The starting design was a 121-residue nanobody, modelled against a largely helical surface of LYR motif-containing protein 2 from Clupeocephala.

Target sequence: MAVSRLPAAALSLKQFLQRQKVLGVYRDLLRSIRKIPIESDRRYLRDWAREEFKRNKSETDQDVIRMMITQAHNHLEDLRRSLALAGC

Starting nanobody: QVQLVESGGGVVQPGRSLRLSCAASGFAFRLYNMGWYRQAPGKQRELVARIRALSGSTNYADSVKGRFTISRDNSKNTMYLQMNSLKPEDTAVYYCAAIFILSSSGEYDYWGQGTQVTVSS

Backbone model:
Amino acid sequence: MAVSRLPAAALSLKQFLQRQKVLGVYRDLLRSIRKIPIESDRRYLRDWAREEFKRNKSETDQDVIRMMITQAHNHLEDLRRSLALAGC
Amino acid sequence: QVQLVESGGGVVQPGRSLRLSCAASGFAFRLYNMGWYRQAPGKQRELVARIRALSGSTNYADSVKGRFTISRDNSKNTMYLQMNSLKPEDTAVYYCAAIFILSSSGEYDYWGQGTQVTVSS
């Protein structure tokens, strides 16, 4: 069973699924921000995250979408690590 | 508007101690990972020590482990470097640097002007 090339519609589906992954990571990041004890820090982090997501959401190039997913994932891992160490 | 101002540098004899301070203003200090870097004449800027926001976990260059201690005081928006058992090879301009905990750039957002540390007899 050989598949040599995908049609344009399949590439559009791949881009949709990548955007859903970025959206999922963004939601997890907002959830993690809720755990920060100071409201002004939470507001700062939410505002920053929203602007980054808006910037990344407008990109349609597949390589840029992959970079967006990787960067969002790295931010989430760093924040979760920082919160786990501080929150305990 | 944003400032990182190093202080505490000077000329000291080998084996002595110095304490550097990095006073921060104009940004949310609590949310920034902080570091000390140094640069000797004709050499590349190198990491000395880093301290993470929130967790306070630290990381040191091998050349300074056991002699230098990085710390931060969020209530004073200040980072410190305690430098003990100074050696001539520690002679350099020391810089503080700050990067937002969620930054994706891979580069520090802010740098100080530097403070000179000279270790000589």
């Amino acid at each position: 069973m050989a598949v040599s090339r995908l049609p344009a519609a399949a590439l559009s589906l791949k881009q949709f699924l990548q955007r859903q992954k970025v959206l999922g990571v963004y939601r997890d990041l907002l959830r993690s921000i809720r755990k920060i004890p100071i409201e002004s820090d939470r507001r700062y982090l939410r505002d920053w995250a929203r602007e980054e997501f808006k910037r990344n959401k407008s990109e349609t190039d597949q390589d840029v979408i992959r970079m967006m997913i990787t960067q969002a994932h790295n931010h989430l891992e760093d924040l979760r690590r920082s919160l786990a160490l501080a929150g305990c | 508007q944003v400032q990182l101002v190093e202080s505490g540098g000077g000329v000291v004899q080998p084996g002595r101690s110095l304490r550097l301070s990095c006073a921060a203003s104009g940004f949310a200090f609590r949310l920034y990972n902080m570091g000390w870097y140094r640069q000797a004449p004709g050499k590349q800027r190198e990491l000395v020590a880093r301290i993470r926001a929130l967790s306070g976990s630290t990381n040191y260059a091998d050349s300074v482990k056991g002699r230098f201690t990085i710390s931060r005081d969020n209530s004073k928006n200040t980072m410190y470097l305690q430098m003990n058992s100074l050696k001539p090879e520690d002679t350099a301009v020391y810089y503080c640097a700050a990067i937002f905990i969620l930054s994706s750039s891979g580069e520090y957002d802010y740098w100080g002007q530097g403070t000179q540390v000279t270790v000589s007899s």

Residues are numbered sequentially along each chain, not by an antibody scheme. All structures and binding effects here were computed, and would need experiments to confirm them.

All three binding loops reached the target. In CDR1, Arg30 formed a salt bridge with target Asp41, Leu31 lay against target Asp41, Tyr44 and Leu45, and Tyr32 hydrogen-bonded to that tyrosine. In CDR2, Leu54 and Ser55 rested on target Ser82 and Leu85. CDR3 set Phe100 and Leu102 on a hydrophobic patch around target Leu45 and Trp48, and made backbone hydrogen bonds to target His75.

Each step added mutations to the best design so far, called the reference, and was compared with it.

## Step 1: positions 54, 57, 100 and 102

Swapping in phenylalanine in place of both Leu54 and Leu102, threonine in place of Ser57 and serine in place of Phe100 was predicted to leave a much weaker binder. No reliable pose emerged, so the new contacts were unknown. Serine could hardly cover target Tyr44, Leu45 and Trp48 as Phe100 had, one plausible cause among the four mutations.

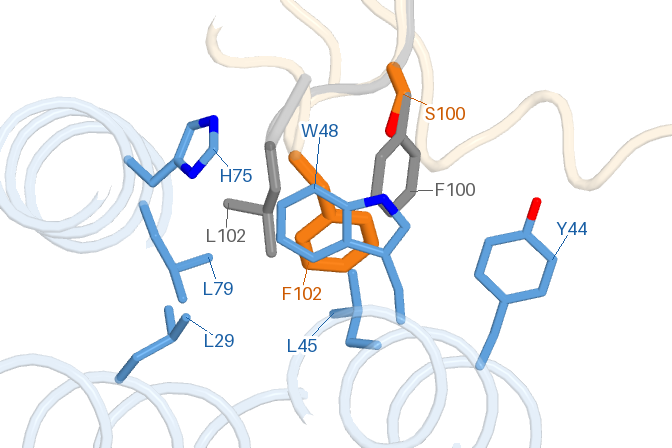
Phenylalanine at 102 and serine at 100, overlaid on the earlier pose, with old side chains gray, new ones orange and target residues, including Leu45 and Trp48, blue. In every panel, a dashed line is a polar contact in that particular model; a bond that most other predictions lack is treated as absent in the text.

## Step 2: positions 30 and 104

The variant with phenylalanine in place of Arg30 and valine in place of Ser104 was expected to bind far less avidly than the reference. It could not be placed with confidence. Arg30 had paired with the negative charge of target Asp41, and an uncharged ring could not preserve that salt bridge, which may have contributed.

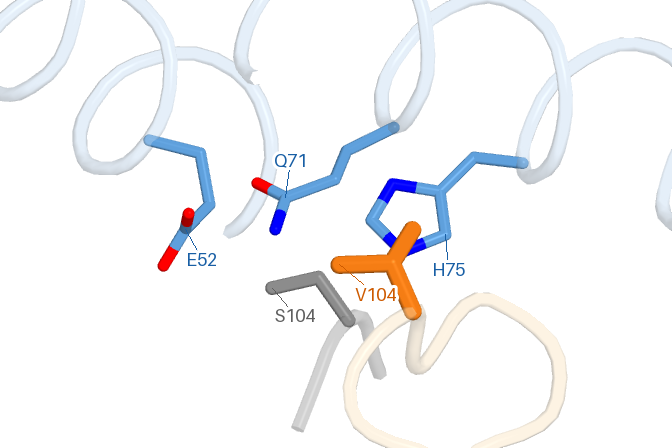
Valine at 104, overlaid on the earlier pose, with target Glu52, Gln71 and His75.

## Step 3: positions 28, 31, 32 and 52

It seemed that valine in place of Ala28, tryptophan in place of Leu31, glycine in place of Tyr32 and methionine in place of Arg52 left predicted affinity far lower. The original residues at 28, 31 and 32 had all met target Tyr44. Crowding it while removing its hydrogen-bond partner may have hurt, though there was no dependable pose to check.

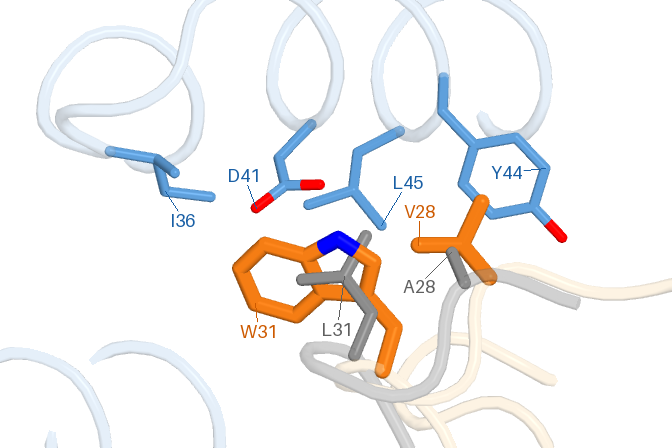
Tryptophan at 31 and valine at 28, with target Asp41, Tyr44 and Leu45.

## Step 4: positions 52 and 100

Putting phenylalanine in place of Arg52 and tryptophan in place of Phe100 gave a much weaker predicted binder. Its position on the target was uncertain. Removing a positive charge near target Arg81 might have eased repulsion, but any benefit was outweighed, perhaps because tryptophan's larger ring fitted poorly where Phe100 had sat.

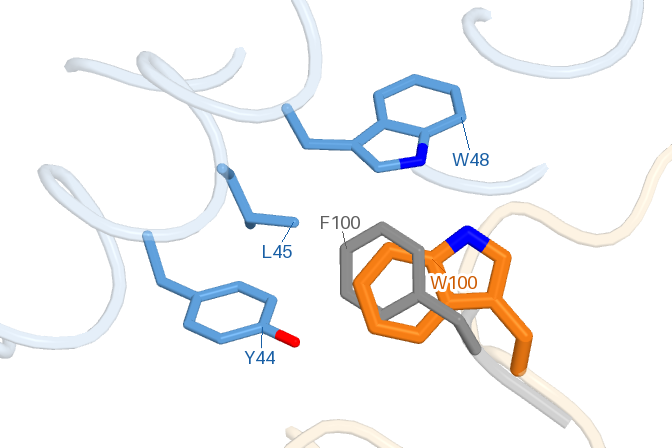
Tryptophan at 100, with target Tyr44, Leu45 and Trp48.

## Step 5: positions 52, 54, 103 and 104

With asparagine in place of Arg52, phenylalanine in place of Leu54, leucine in place of Ser103 and tryptophan in place of Ser104, the nanobody was expected to bind less avidly. Phe54 additionally reached target Ile36 and Leu79. Trp104 met target Glu52, Met68 and Ala72, and its backbone hydrogen bond moved from target His75 to Gln71. These broader contacts did not explain the decline.

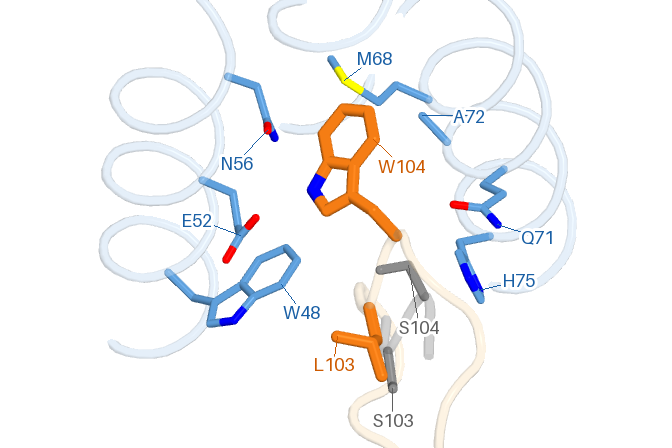
Tryptophan at 104 and leucine at 103, with target Glu52, Met68, Gln71 and His75.

## Step 6: positions 30, 31 and 104

Lysine in place of Arg30, arginine in place of Leu31 and isoleucine in place of Ser104 appeared to leave computed affinity far lower. No trustworthy pose was found. Lysine kept the charge at 30, but arginine at 31 may have been costly to bury against target Tyr44 and Leu45, where leucine had lain.

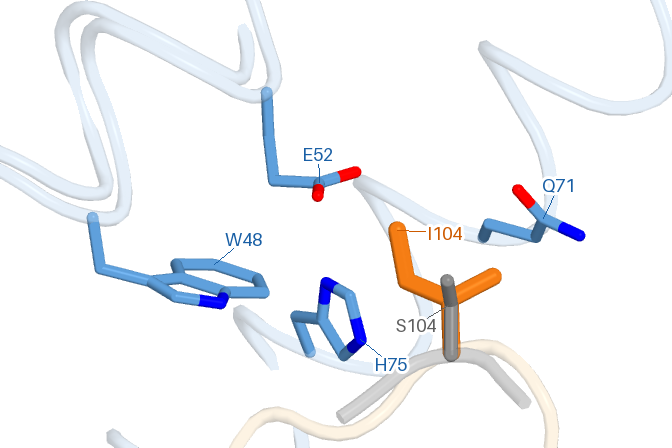
Isoleucine at 104, overlaid on the earlier pose, with target Trp48, Glu52, Gln71 and His75.

## Step 7: positions 54, 55 and 101

Swapping in methionine in place of both Leu54 and Ser55, and tyrosine in place of Ile101, was predicted to weaken binding. The methionines kept the old contacts with target Ser82 and Leu85. Tyr101, however, only grazed target Leu45, on which isoleucine had rested, and binder Leu102 lost that contact too. Looser packing around this leucine was a plausible cause.

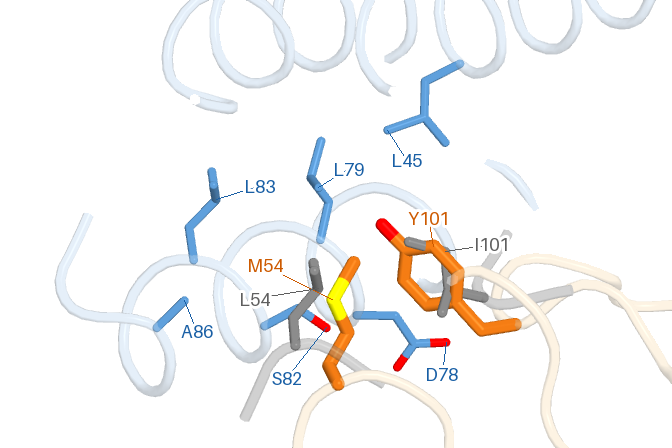
Tyrosine at 101 and methionine at 54, with target Leu45, Leu79 and Ser82.

## Step 8: positions 32, 53 and 55

The variant carrying phenylalanine in place of Tyr32, arginine in place of Ala53 and glycine in place of Ser55 was expected to bind far less avidly. Its pose was unresolved. Phenylalanine lacked tyrosine's hydroxyl for bonding to target Tyr44, and glycine offered no side chain to target Leu85. Either loss, or the added charge, could have mattered.

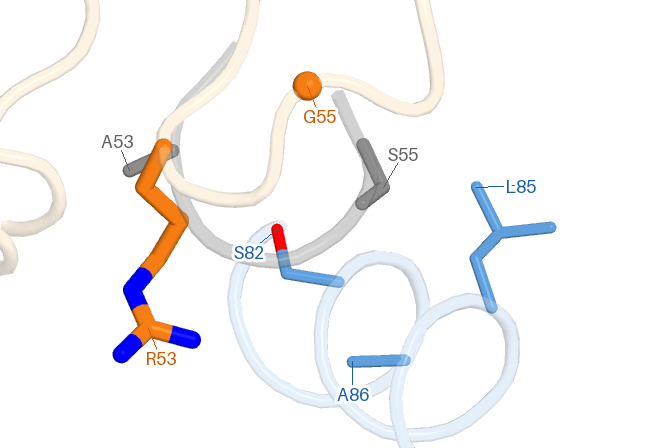
Glycine at 55 and arginine at 53, overlaid on the earlier pose, with target Ser82, Leu85 and Ala86.

## Step 9: positions 31, 53, 101 and 104

It seemed that tyrosine in place of both Leu31 and Ala53, arginine in place of Ile101 and histidine in place of Ser104 left predicted affinity much lower. The new contacts could not be established. Leu31 and Ile101 had both lain against target Leu45, and a bulky ring and a charge may have suited that nonpolar spot poorly.

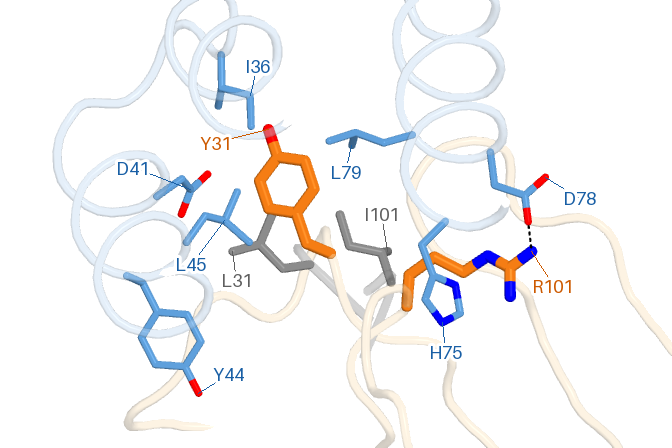
Tyrosine at 31 and arginine at 101, with target Asp41, Tyr44, Leu45 and Asp78.

## Step 10: positions 55, 102, 103 and 104

Introducing leucine in place of Ser55, glutamine in place of Leu102, valine in place of Ser103 and histidine in place of Ser104 made a much weaker predicted binder. No convincing pose resulted. Leu102 had nestled among target Leu29, Leu45, Trp48 and Leu79, where a polar amide would probably shed water without finding good hydrogen-bond partners.

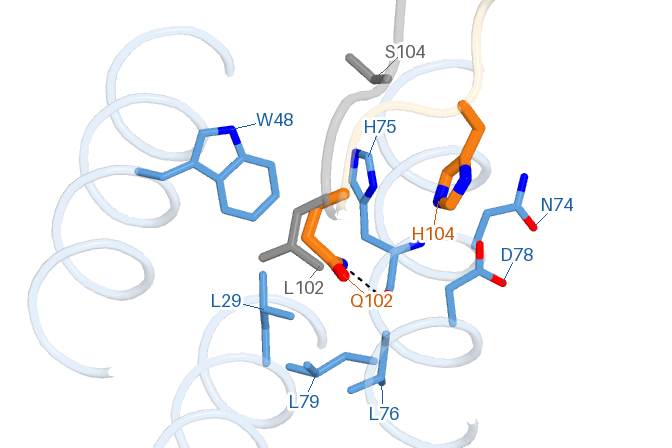
Glutamine at 102 and histidine at 104, with target Leu29, Trp48, His75 and Leu79.

## Step 11: positions 52, 54, 100 and 104

The variant with leucine in place of Arg52, phenylalanine in place of Leu54, serine in place of Phe100 and threonine in place of Ser104 was expected to bind far less avidly. It lacked a reliable pose. As in step 1, losing the ring at 100 was a likely cause, although both variants also shared Phe54.

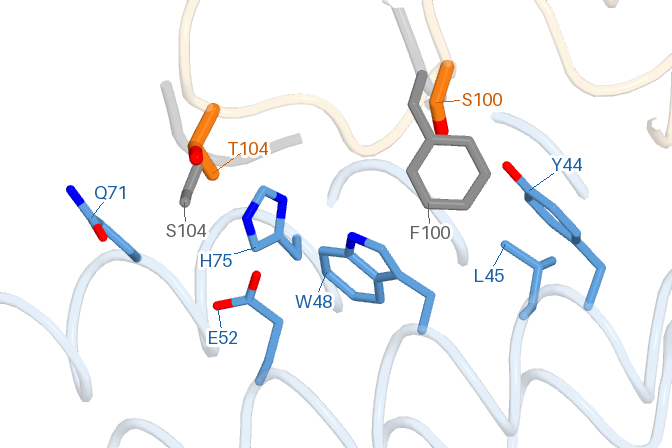
Threonine at 104 and serine at 100, with target Tyr44, Leu45, Trp48 and His75.

## Step 12: positions 53 and 104

Tyrosine in place of Ala53 and histidine in place of Ser104 appeared to leave predicted affinity higher, and this variant became the reference. Ala53 had only brushed target Ser82, whereas Tyr53 lay against target Asp41 and hydrogen-bonded to it. His104 stayed against target Gln71 but lacked the old backbone bond to target His75. Binder Arg30 gained a hydrogen bond to target Ser40, and binder Leu54 moved from target Ser82 to Pro37 and Ala86.

Tyrosine's long reach to the aspartate may have helped, though neither mutation was tested alone. Both had appeared in step 9, which pointed to positions 31 and 101 as the trouble there.

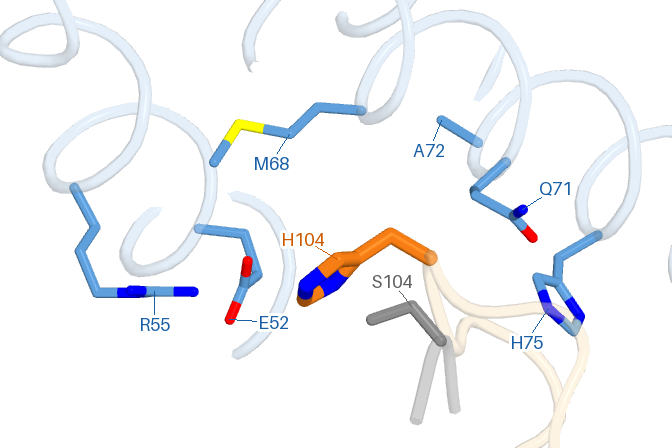
Histidine at 104, with target Glu52, Gln71 and His75.

## Step 13: positions 31 and 101

Swapping in asparagine in place of Leu31 and serine in place of Ile101 was predicted to leave a much weaker binder than the new reference. Asn31 hydrogen-bonded to target Asp41 and still met Tyr44, but lost target Leu45, which Ser101 scarcely reached. Binder Tyr53 picked up that leucine, while the recent contacts with target Ser40 and Pro37 disappeared. A new hydrogen bond apparently could not repay the lost hydrophobic cover.

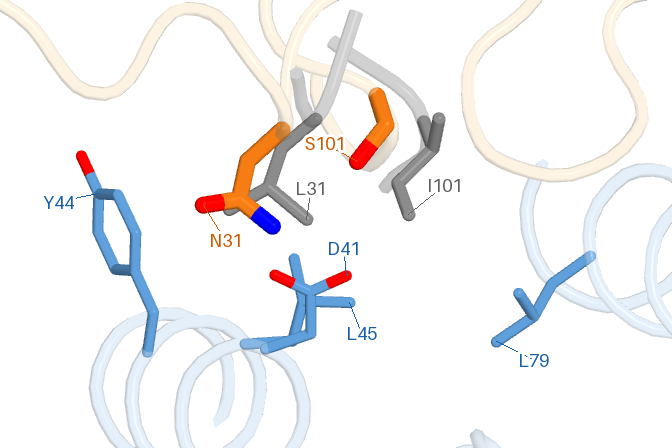
Asparagine at 31 and serine at 101, with target Asp41, Tyr44 and Leu45.

## Step 14: positions 57, 99, 102 and 103

The variant with glutamine in place of Ser57, leucine in place of Ile99, phenylalanine in place of Leu102 and asparagine in place of Ser103 was expected to bind more avidly, and all four mutations were carried forward. In the preceding reference, Leu102 had touched target Ile33, Leu45 and Trp48. Phe102 kept these and added Leu29, His75 and Leu79, with a backbone bond to His75.

The larger ring plausibly filled the patch better, even as positions 99 and 103 loosened from target His75. Credit was uncertain, since Gln57 also settled on target Leu85 and binder Arg52 bonded to target Ser82.

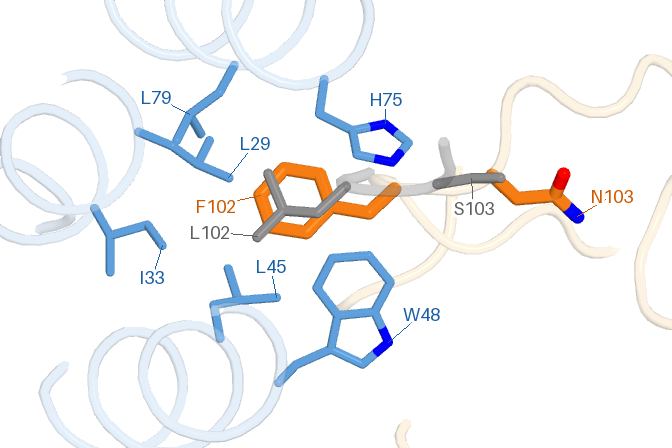
Phenylalanine at 102 and asparagine at 103, with target Leu29, Leu45, Trp48 and His75.

## Step 15: positions 55, 99 and 103

It seemed that threonine in place of Ser55, isoleucine in place of Leu99 and serine in place of Asn103 left computed affinity higher, making this the reference. The latter two restored starting residues, with little direct contact. Thr55 leaned on target Ser82, whereas serine had met Leu85 and Ala86.

Binder Leu54 regained target Ser82, and binder His104 gained contact with target Trp48 and a hydrogen bond to Glu52. Binder Arg52 left both target Arg81 and Ser82, and binder Gln57 left target Leu85. The gain may therefore have come from a resettling of the interface.

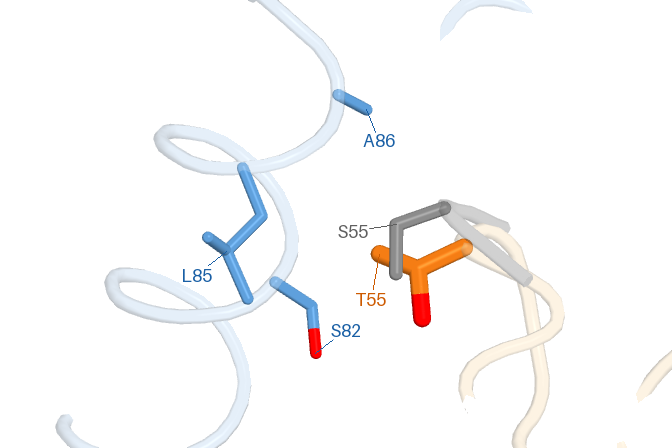
Threonine at 55, with target Ser82, Leu85 and Ala86.

## Step 16: positions 53, 54, 102 and 103

Putting histidine in place of Tyr53, tryptophan in place of Leu54, methionine in place of Phe102 and leucine in place of Ser103 gave a much weaker predicted binder. His53 no longer held target Asp41, Met102 lost target Leu29 and Leu45, and binder His104 lost its hydrogen bonds to target Glu52 and Gln71. Trp54 reached target Ile36 and Leu83, but this apparently could not offset losses across the interface.

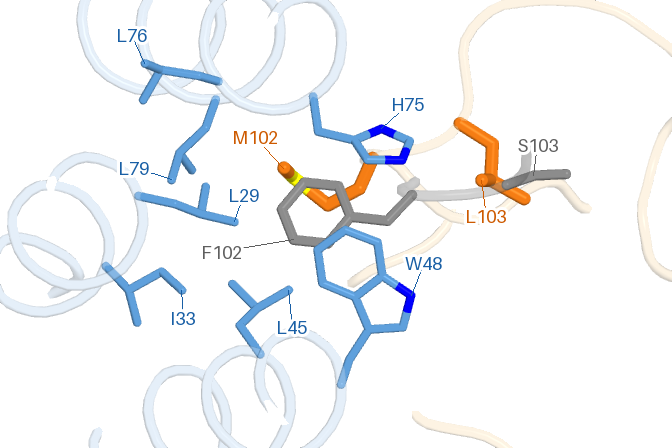
Methionine at 102 and leucine at 103, with target Leu29, Leu45, Trp48 and His75.

## Step 17: positions 28, 30, 31 and 104

With isoleucine in place of Ala28, tyrosine in place of both Arg30 and Leu31, and leucine in place of His104, the nanobody was expected to bind far less avidly. It could not be positioned reliably. Tyr30 could not form a salt bridge with target Asp41, nor could leucine's side chain bond to target Glu52 and Gln71, so polar anchors in two loops were probably lost.

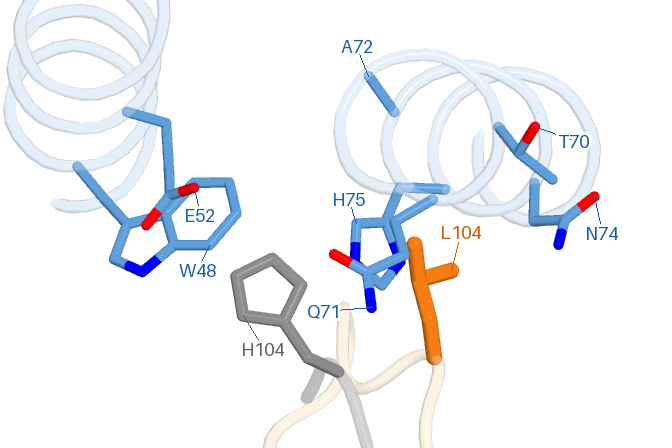
Leucine at 104, overlaid on the earlier pose, with target Trp48, Glu52 and Gln71.

## Step 18: positions 28, 30, 102 and 104

Phenylalanine in place of Ala28, tyrosine in place of Arg30, tryptophan in place of Phe102 and asparagine in place of His104 appeared to leave predicted affinity far lower. The nanobody adopted a different pose. Trp102 still occupied the hydrophobic patch, but Phe28 now met target Asp41, Tyr30 lay by target Leu85 and Ala86, and Asn104 only skimmed target Glu52. Losing the salt bridge may have let CDR1 slip.

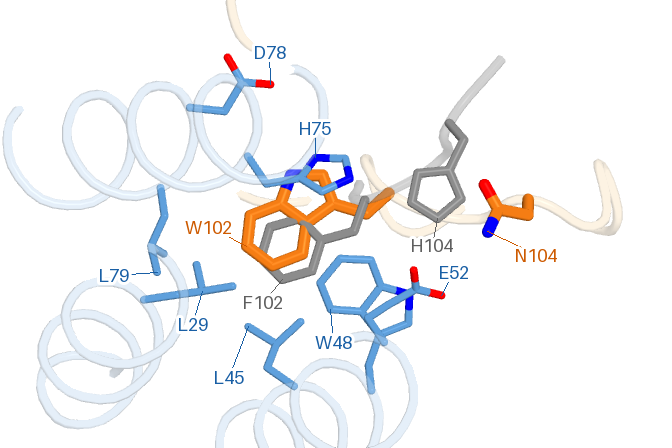
Tryptophan at 102 and asparagine at 104, with target Leu45, Trp48, Glu52 and His75.

## Step 19: positions 102 and 104

Swapping in leucine in place of Phe102 and serine in place of His104, both starting residues, was predicted to leave a much weaker binder. Leu102 kept target Leu45 and Trp48 but lost Leu29 and His75. Ser104 still touched target Gln71, without histidine's hydrogen bonds or its contact with target Trp48. This supported the value of Phe102 and His104 together, without separating their contributions.

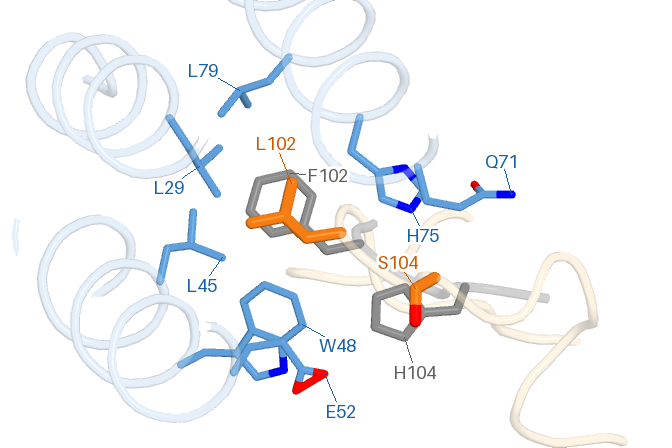
Leucine at 102 and serine at 104, with target Leu29, Trp48, Glu52, Gln71 and His75.

## The resulting design

The best design was the reference from step 15: QVQLVESGGGVVQPGRSLRLSCAASGFAFRLYNMGWYRQAPGKQRELVARIRYLTGQTNYADSVKGRFTISRDNSKNTMYLQMNSLKPEDTAVYYCAAIFIFSHSGEYDYWGQGTQVTVSS

It differed from the start by Tyr53, Thr55, Gln57, Phe102 and His104. It was predicted to bind far better, and its interface was modelled with confidence.

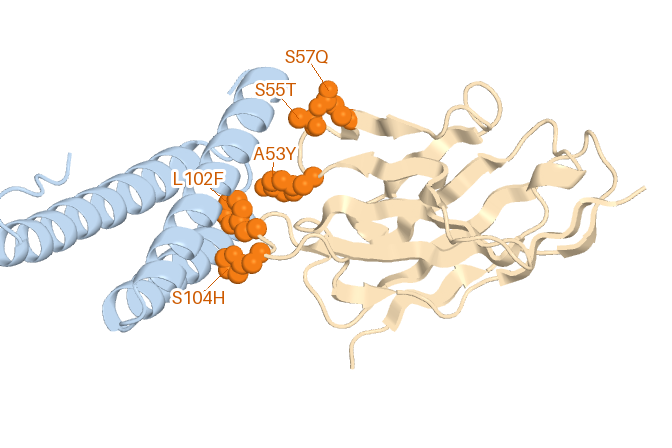
The final complex, with the target pale blue, the binder pale orange and side chains that differ from the start as orange spheres.

The predictions favored a hydrophobic core over target Tyr44, Leu45 and Trp48, built from aliphatic side chains at binder positions 31 and 101 and phenylalanines at 100 and 102. Around it they favored well-matched polar groups: Arg30 for target Ser40 and Asp41, Tyr53 for that same aspartate, and His104 for target Glu52 and Gln71. Moderately sized Leu54 and Thr55 covered the edge near target Ser82.

They disfavored variants that put polar or charged residues in the core, removed Arg30, or introduced larger side chains at 31, 54, 100 or 101, even when new contacts appeared. Because mutations always came in groups, each preference remained an inference. Overall, the predictions favored keeping target Leu45 snugly covered while hydrogen-bonding to the acidic residues on either side.